Design review of a minibinder against a clostridial HEPN domain protein

The target was a HEPN domain-containing protein from Clostridia.

Target sequence: MDEKIITLSKYRLQKAKEDLEAAKLNFENKLFKASINRSYYAIFHGIRAVNAIKQFDSKKHSGVISYFNQNFIHTGIFDKNVYKLITSAYKIREKSDYDDFYIATKEEAEKQLKNAEKFLLIIEEYLNKKVYYDTL

Starting binder sequence: QDEMEIYMKFMNFYGSKLQIDEDVDLDDVLEEFLESMKKSGKAPSKSEKAAVKELVKMLKALDEDDDDDQ

Co-folded model of the target and the binder:
């Protein structure tokens, strides 16, 4: 695999981890709406890290997510339960952004933070095991 | 849940269209998806139609929200 592709994937994974740390800090400071937003971006950039393997990117969030679904979930590389983590993240993010009367709860922010942590563990395990070691 | 199943089917269909045209319109994809289900002899239920229409609405809103990546 091209070293430039691996470098780009690692860069995006690092960005996802930075978003996860931001989500954690916002949660600890009781900024639950901000934490939910950062949890979504942690997942989103994790998806971009995986899509980089296929040299795919999109200006549209929906394009990024649909490519991942088709090429990494529908193919059986990741379990369909991974799709539930992604769907939960963007549904609550849209609800939080769309409705000014939406009150982000600690329980929902904590759920999304834990989901983002779980998602990135799954992604990183795959990338380390199948991609980052497979440079021969 | 039935909503999850139809969501995954739609997203797979959308992903296939993106490989042909990266700028494909979600409303066009939705119409084509629903037509493909009818053509296969498994016309979508009322609840499936409502679910996938709601999904497309959410995806369009998601794509219009050009938030900073930071």
């Amino acid at each position: 695999m091209d070293e430039k592709i691996i470098t780009l994937s690692k860069y995006r994974l690092q960005k996802a981890k930075e978003d996860l740390e931001a989500a954690k800090l916002n949660f600890e400071n009781k900024l639950f709406k901000a934490s939910i937003n950062r949890s979504y971006y942690a997942i989103f950039h994790g998806i971009r890290a995986v899509n980089a393997i296929k040299q795919f990117d999109s200006k549209k969030h929906s394009g990024v997510i649909s490519y991942f679904n088709q090429n990494f979930i529908h193919t059986g590389i990741f379990d369909k339960n991974v799709y539930k983590l992604i769907t939960s993240a963007y549904k609550i993010r849209e609800k939080s952004d769309y409705d000014d009367f939406y009150i982000a709860t600690k329980e929902e922010a904590e759920k999304q933070l834990k989901n983002a942590e779980k998602f990135l563990l799954i992604i990183e395990e795959y990338l380390n095991k199948k991609v980052y070691y497979d440079t021969l | 849940q039935d909503e999850m199943e139809i969501y995954m089917k739609f997203m797979n269909f959308y992903g296939s269209k993106l490989q042909i045209d990266e700028d494909v319109d979600l409303d066009d994809v939705l119409e084509e998806f629903l037509e493909s289900m009818k053509k296969s002899g498994k016309a979508p239920s009322k609840s499936e139609k409502a679910a996938v229409k709601e999904l497309v609405k959410m995806l369009k809103a998601l794509d219009e929200d050009d938030d900073d990546d930071q």

Every structure and outcome described here was predicted by a model, and none was measured in an experiment.

The first trial made the change S16D in the binder's first helix, and the prediction was that it strengthened binding. Serine and aspartate both hydrogen-bonded to target Q70. A charged acceptor may have made a better bond, but neighbouring contacts also shifted, leaving the cause unclear. The variant became the parent, meaning the best design so far and the basis for further changes.

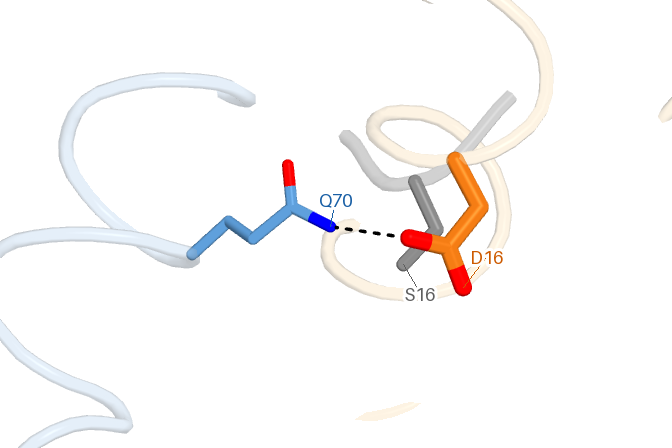
S16D beside target Q70, with the old side chain in gray, the new one in orange and the target in blue. Dashes in these pictures mark polar contacts in a single prediction; the text counts only contacts that most of the models share.

Trial 2 combined A61M and D63L in the third helix: a large predicted impairment. The variant could not be placed reliably on the target. In the parent, A61 had only grazed target E94, whereas D63 had hydrogen-bonded to the backbone of target H61 and S62 and to the S62 side chain. Leucine cannot make those bonds, which made D63L the likelier cause.

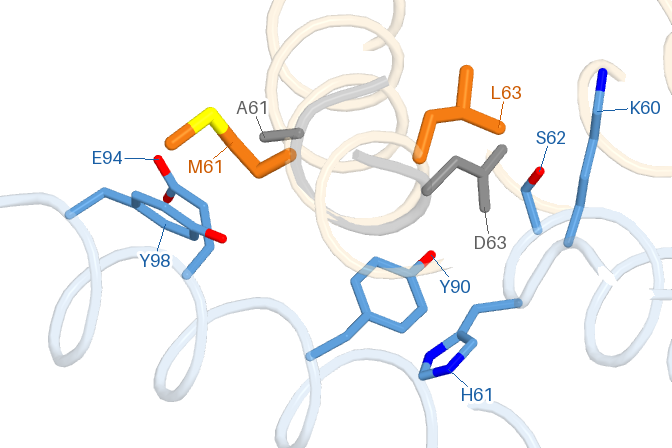
D63L and A61M with target K60, H61, S62, Y90, E94 and Y98.

Following L62K and D65E in trial 3, the binder was predicted to bind more weakly. K62 kept leucine's contacts with target Y40, H61, Y90 and R93, but brought a positive charge close to that arginine. E65 gained a salt bridge to target R93 and a hydrogen bond to Y98, although it lay near the target's acidic E94 and D97. Repulsion at the lysine plausibly outweighed those gains.

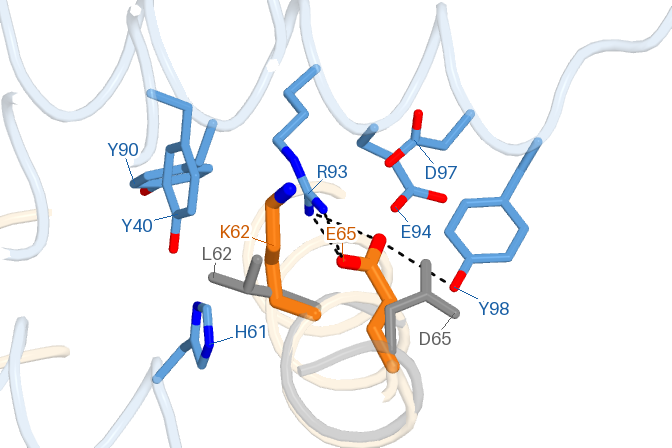
L62K and D65E among target Y40, H61, Y90, R93, E94, D97 and Y98.

Trial 4 compared the parent with a variant carrying E22D and L62A, and the better predicted binder was the parent. Binder position 22 only brushed target K60 in either form. Alanine at 62 lost leucine's packing against target Y40 and Y90 and scarcely reached H61 and R93, suggesting that this largely aromatic pocket needed a bigger nonpolar group.

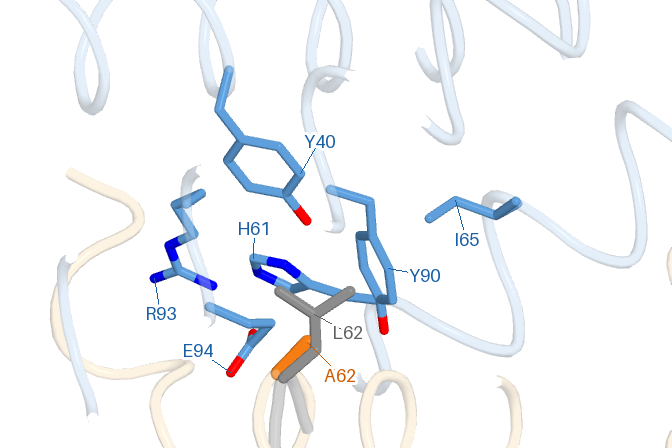
L62A with target Y40, H61, I65, Y90, R93 and E94.

In trial 5, Q19R and D69N were expected to leave binding about unchanged. R19 gained a hydrogen bond to target Q70 and N69 lightly touched target R38, where neither old residue had held a steady contact. The extra bond brought no evident benefit, and the parent stayed.

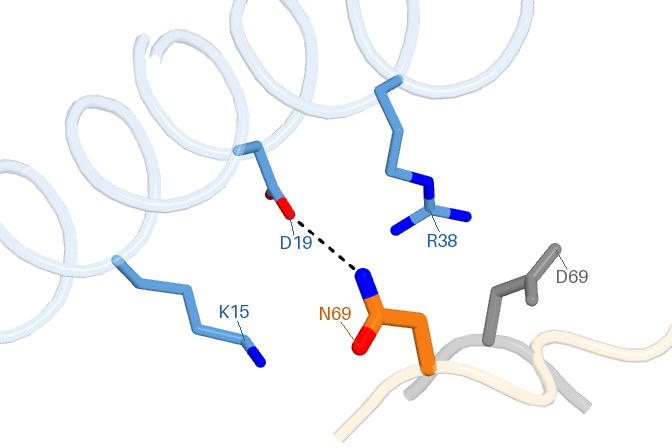
D69N near target K15, D19 and R38, with the parent laid onto the variant's pose.

Trial 6 tested N12V alone: a probable impairment of modelled binding. Asparagine had skimmed target N69, Q70 and H74, while valine rested against H74, and binder Y7 lost contact with target Y83. Valine's poor fit to a helix or to these polar neighbours may have mattered, but the contacts did not settle it.

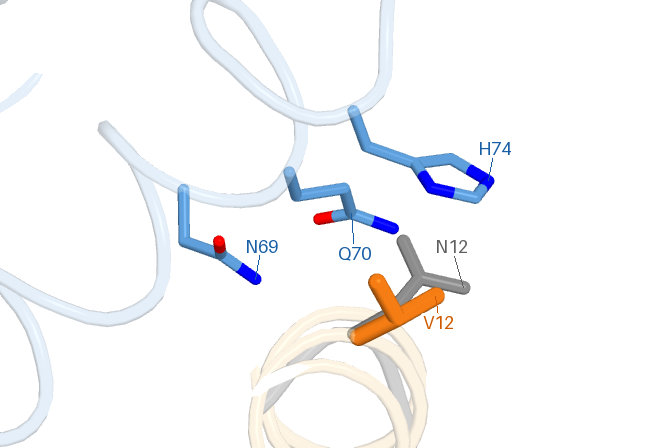
N12V beside target N69, Q70 and H74.

After G15R and D63V in trial 7, computed binding was far weaker, and no dependable bound structure emerged. The backbone of G15 had hydrogen-bonded to target S66, so arginine may have been too bulky for such a close approach. Valine also removed the carboxylate that had held target H61 and S62. Either change could have been responsible, though the echo of trial 2 pointed to D63.

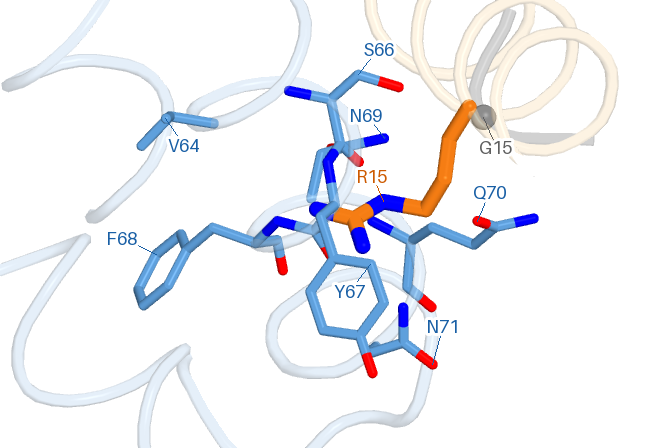
G15R near target S66, Y67, N69 and Q70, with the variant laid onto the parent's pose.

Between the parent and trial 8's variant, with A61E and Q70F, neither was predicted to bind better. E61 packed against target Y98 and made a backbone hydrogen bond to it, but put a negative charge beside target E94, which alanine had only grazed. These effects may have cancelled. At the binder's end, F70 gave up a faint contact with target K15. Neither change was kept.

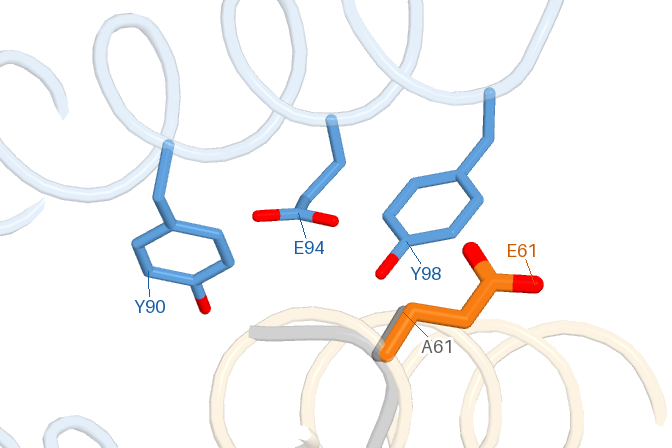
A61E with target Y90, E94 and Y98.

For M8S and L26N in trial 9, the prediction was much weaker binding. M8 had lain against target I73, K80 and Y83. Serine added a hydrogen bond to target N69 but lost all that packing. Since L26 had made only a marginal contact with target S62, which asparagine dropped, the vacated hydrophobic patch seemed the main cost.

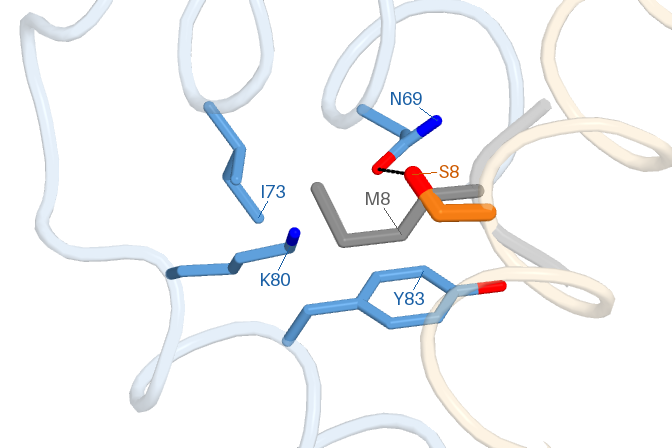
M8S among target N69, I73, K80 and Y83.

Trial 10 paired G15A with D65E: a probable improvement in predicted binding. Alanine traded glycine's backbone bond to target S66 for packing against S66 and Q70, and binder N12 gained a hydrogen bond to target Q70. E65 remained near the like charge of target D97 and also approached E94. A snug, helix-favoring methyl group was the more natural explanation, although neither change was tested alone. Both passed into the new parent.

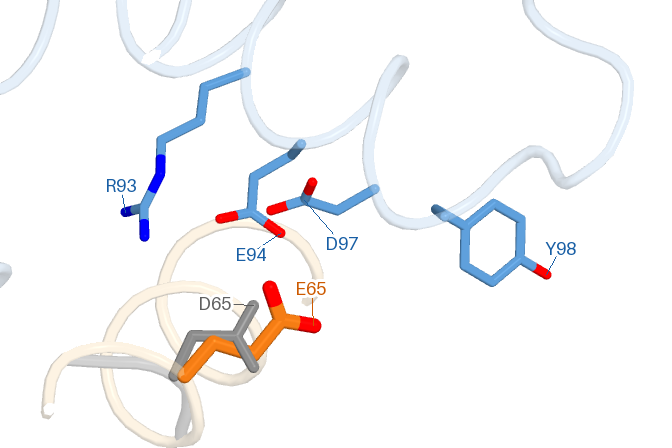
D65E near target R93, E94, D97 and Y98.

With L55K and L62N in trial 11, the binder was predicted to hold the target far more weakly. K55 lost leucine's contact with target Y90. N62 hydrogen-bonded to target Y40 and R93, but no longer packed against them or against H61, Y90 and E94. Polar bonds apparently could not replace the nonpolar cover of the two leucines.

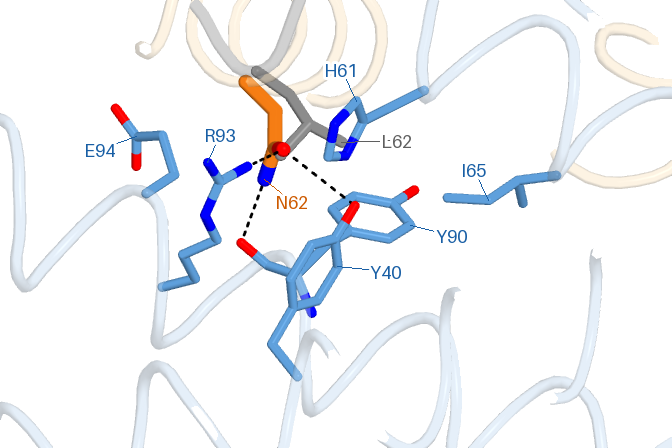
L62N with target Y40, H61, I65, Y90, R93 and E94.

Trial 12 set D16S and Q19L against the parent, and neither design led in predicted binding. Serine preserved the hydrogen bond from position 16 to target Q70, while L19 lost glutamine's bond to that residue and only skirted it and target Y67. The parent stayed, but aspartate's earlier advantage now looked dependent on its surroundings.

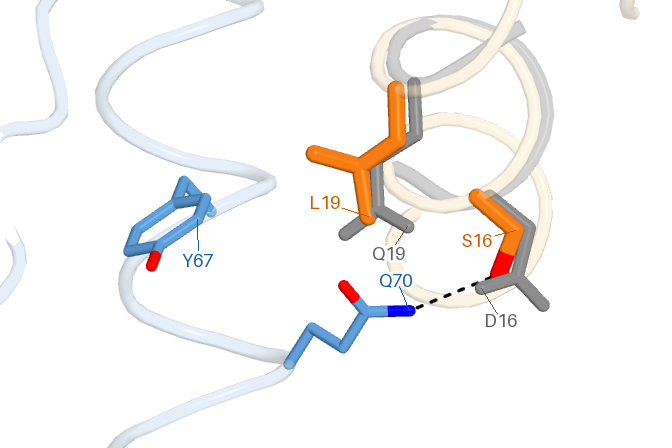
Q19L and D16S beside target Y67 and Q70.

In trial 13, Y7H and D16E were expected to leave binding much as it was. Histidine packed against target Y83, giving up tyrosine's contacts with target T87 and K91, including a hydrogen bond to the lysine. E16 lost the bond to target Q70. New packing of binder M8 and N12 against target I73 and H74, respectively, may have compensated. Neither change was retained.

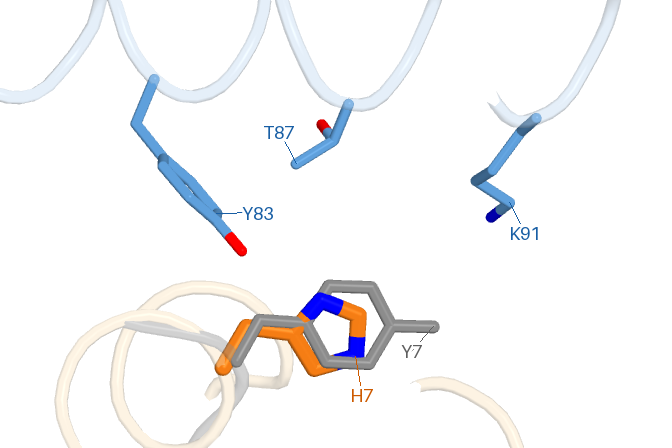
Y7H with target Y83, T87 and K91.

Trial 14 tested D23H alone: probably a wash for modelled binding. The loop aspartate had just reached target K59 and K60, and histidine just reached K60, so little contact appeared to be at stake. The parent stayed.

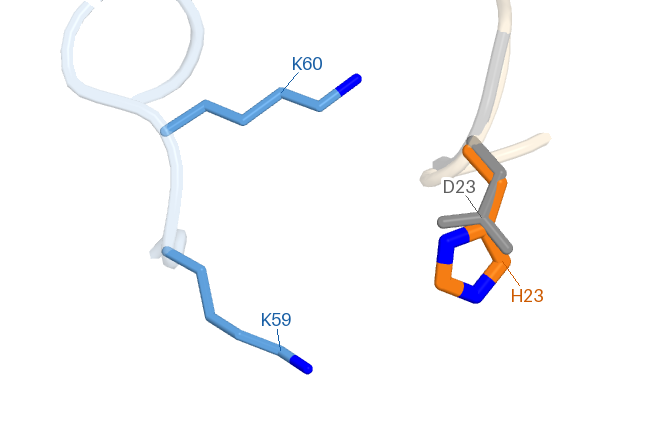
D23H near target K59 and K60.

Following M4E and K57R in trial 15, the binder was predicted to bind more strongly. M4 had packed against target Y83, K84 and T87, whereas E4 lay against Y83 and K80 and formed a salt bridge with the latter. R57 made a salt bridge to target E94, where lysine had made no lasting contact. Either charge pair could have helped, and both changes entered the new parent.

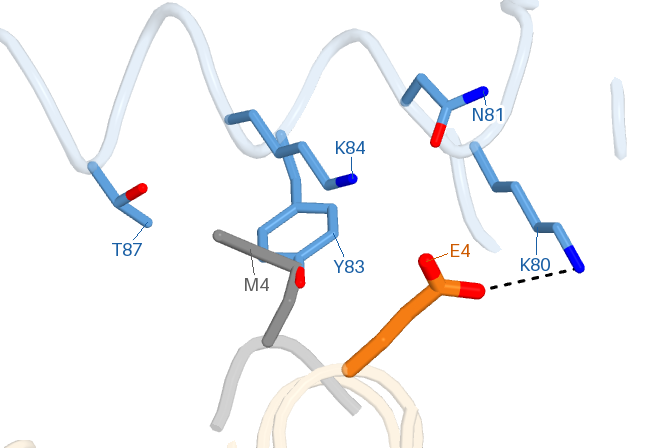
M4E among target K80, N81, Y83, K84 and T87.

Of the parent and trial 16's variant, carrying E4M and A61V, neither was the better predicted binder. Methionine exchanged the contacts with target K80 and Y83 for packing against K84, while valine touched target E94 and Y98 as alanine had. This hinted that K57R had mattered more in the previous trial, although A61V could have masked a loss. The parent was retained.

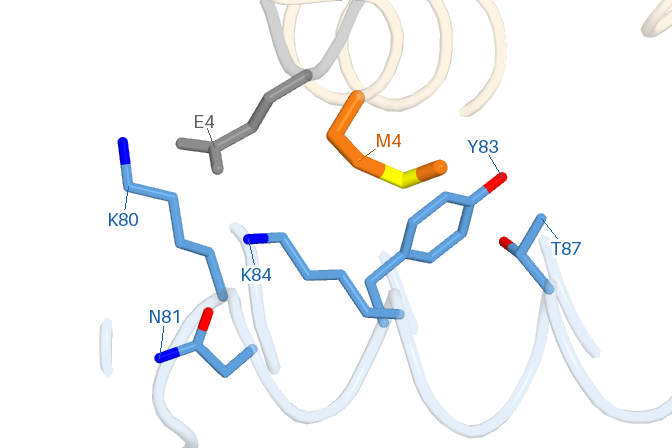
E4M among target K80, N81, Y83, K84 and T87.

For D66A in trial 17, the prediction was essentially unchanged binding. Aspartate had made only glancing contacts with target Y41 and R93, and alanine still brushed R93. This tail side chain seemed to contribute little, and the change was not adopted.

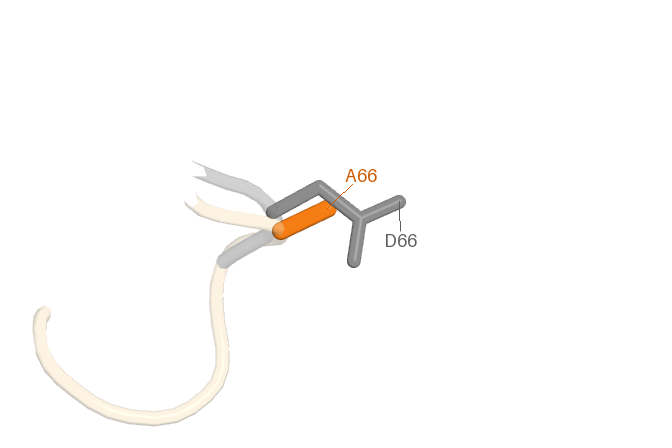
D66A, with no target residue close enough to be drawn.

The best design overall came from trial 15 and carried M4E, G15A, S16D, K57R and D65E. It was predicted to bind far better than the starting design, with a confidently modelled interface.

Final binder sequence: QDEEEIYMKFMNFYADKLQIDEDVDLDDVLEEFLESMKKSGKAPSKSEKAAVKELVRMLKALDEEDDDDQ

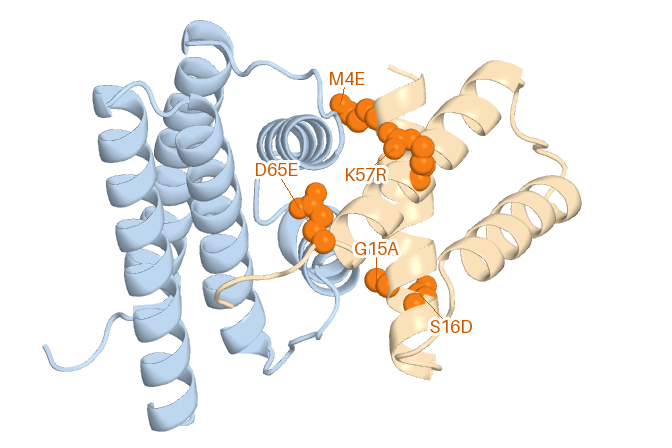
The whole final complex, with the target in pale blue, the binder in pale orange and side chains that differ from the start as orange spheres.

The predictions favored a binder anchored through its first and third helices. On the third, they favored aspartate at 63, hydrogen-bonding to target H61 and S62, and leucine at 62, filling the pocket of target Y40, H61 and Y90. On the first, they favored a long nonpolar side chain at 8 against target I73, K80 and Y83, a small one at 15 against target S66, and polar ones at 12 and 16 facing target Q70. Binder M11, Y14, M58 and L59 also lined the interface but were never varied. Around this core, the favored design paired binder R57 with target E94 and, less critically, binder E4 with target K80. Binder positions 19, 23, 66, 69 and 70 tolerated the changes tried.

The predictions disfavored nonpolar residues at binder position 63, small, polar or positive ones at 62, and valine at 12. Serine at 8, arginine at 15 and lysine at 55 also appeared only in designs that fared far worse. Apart from valine at 12, these warnings were inferred from paired changes.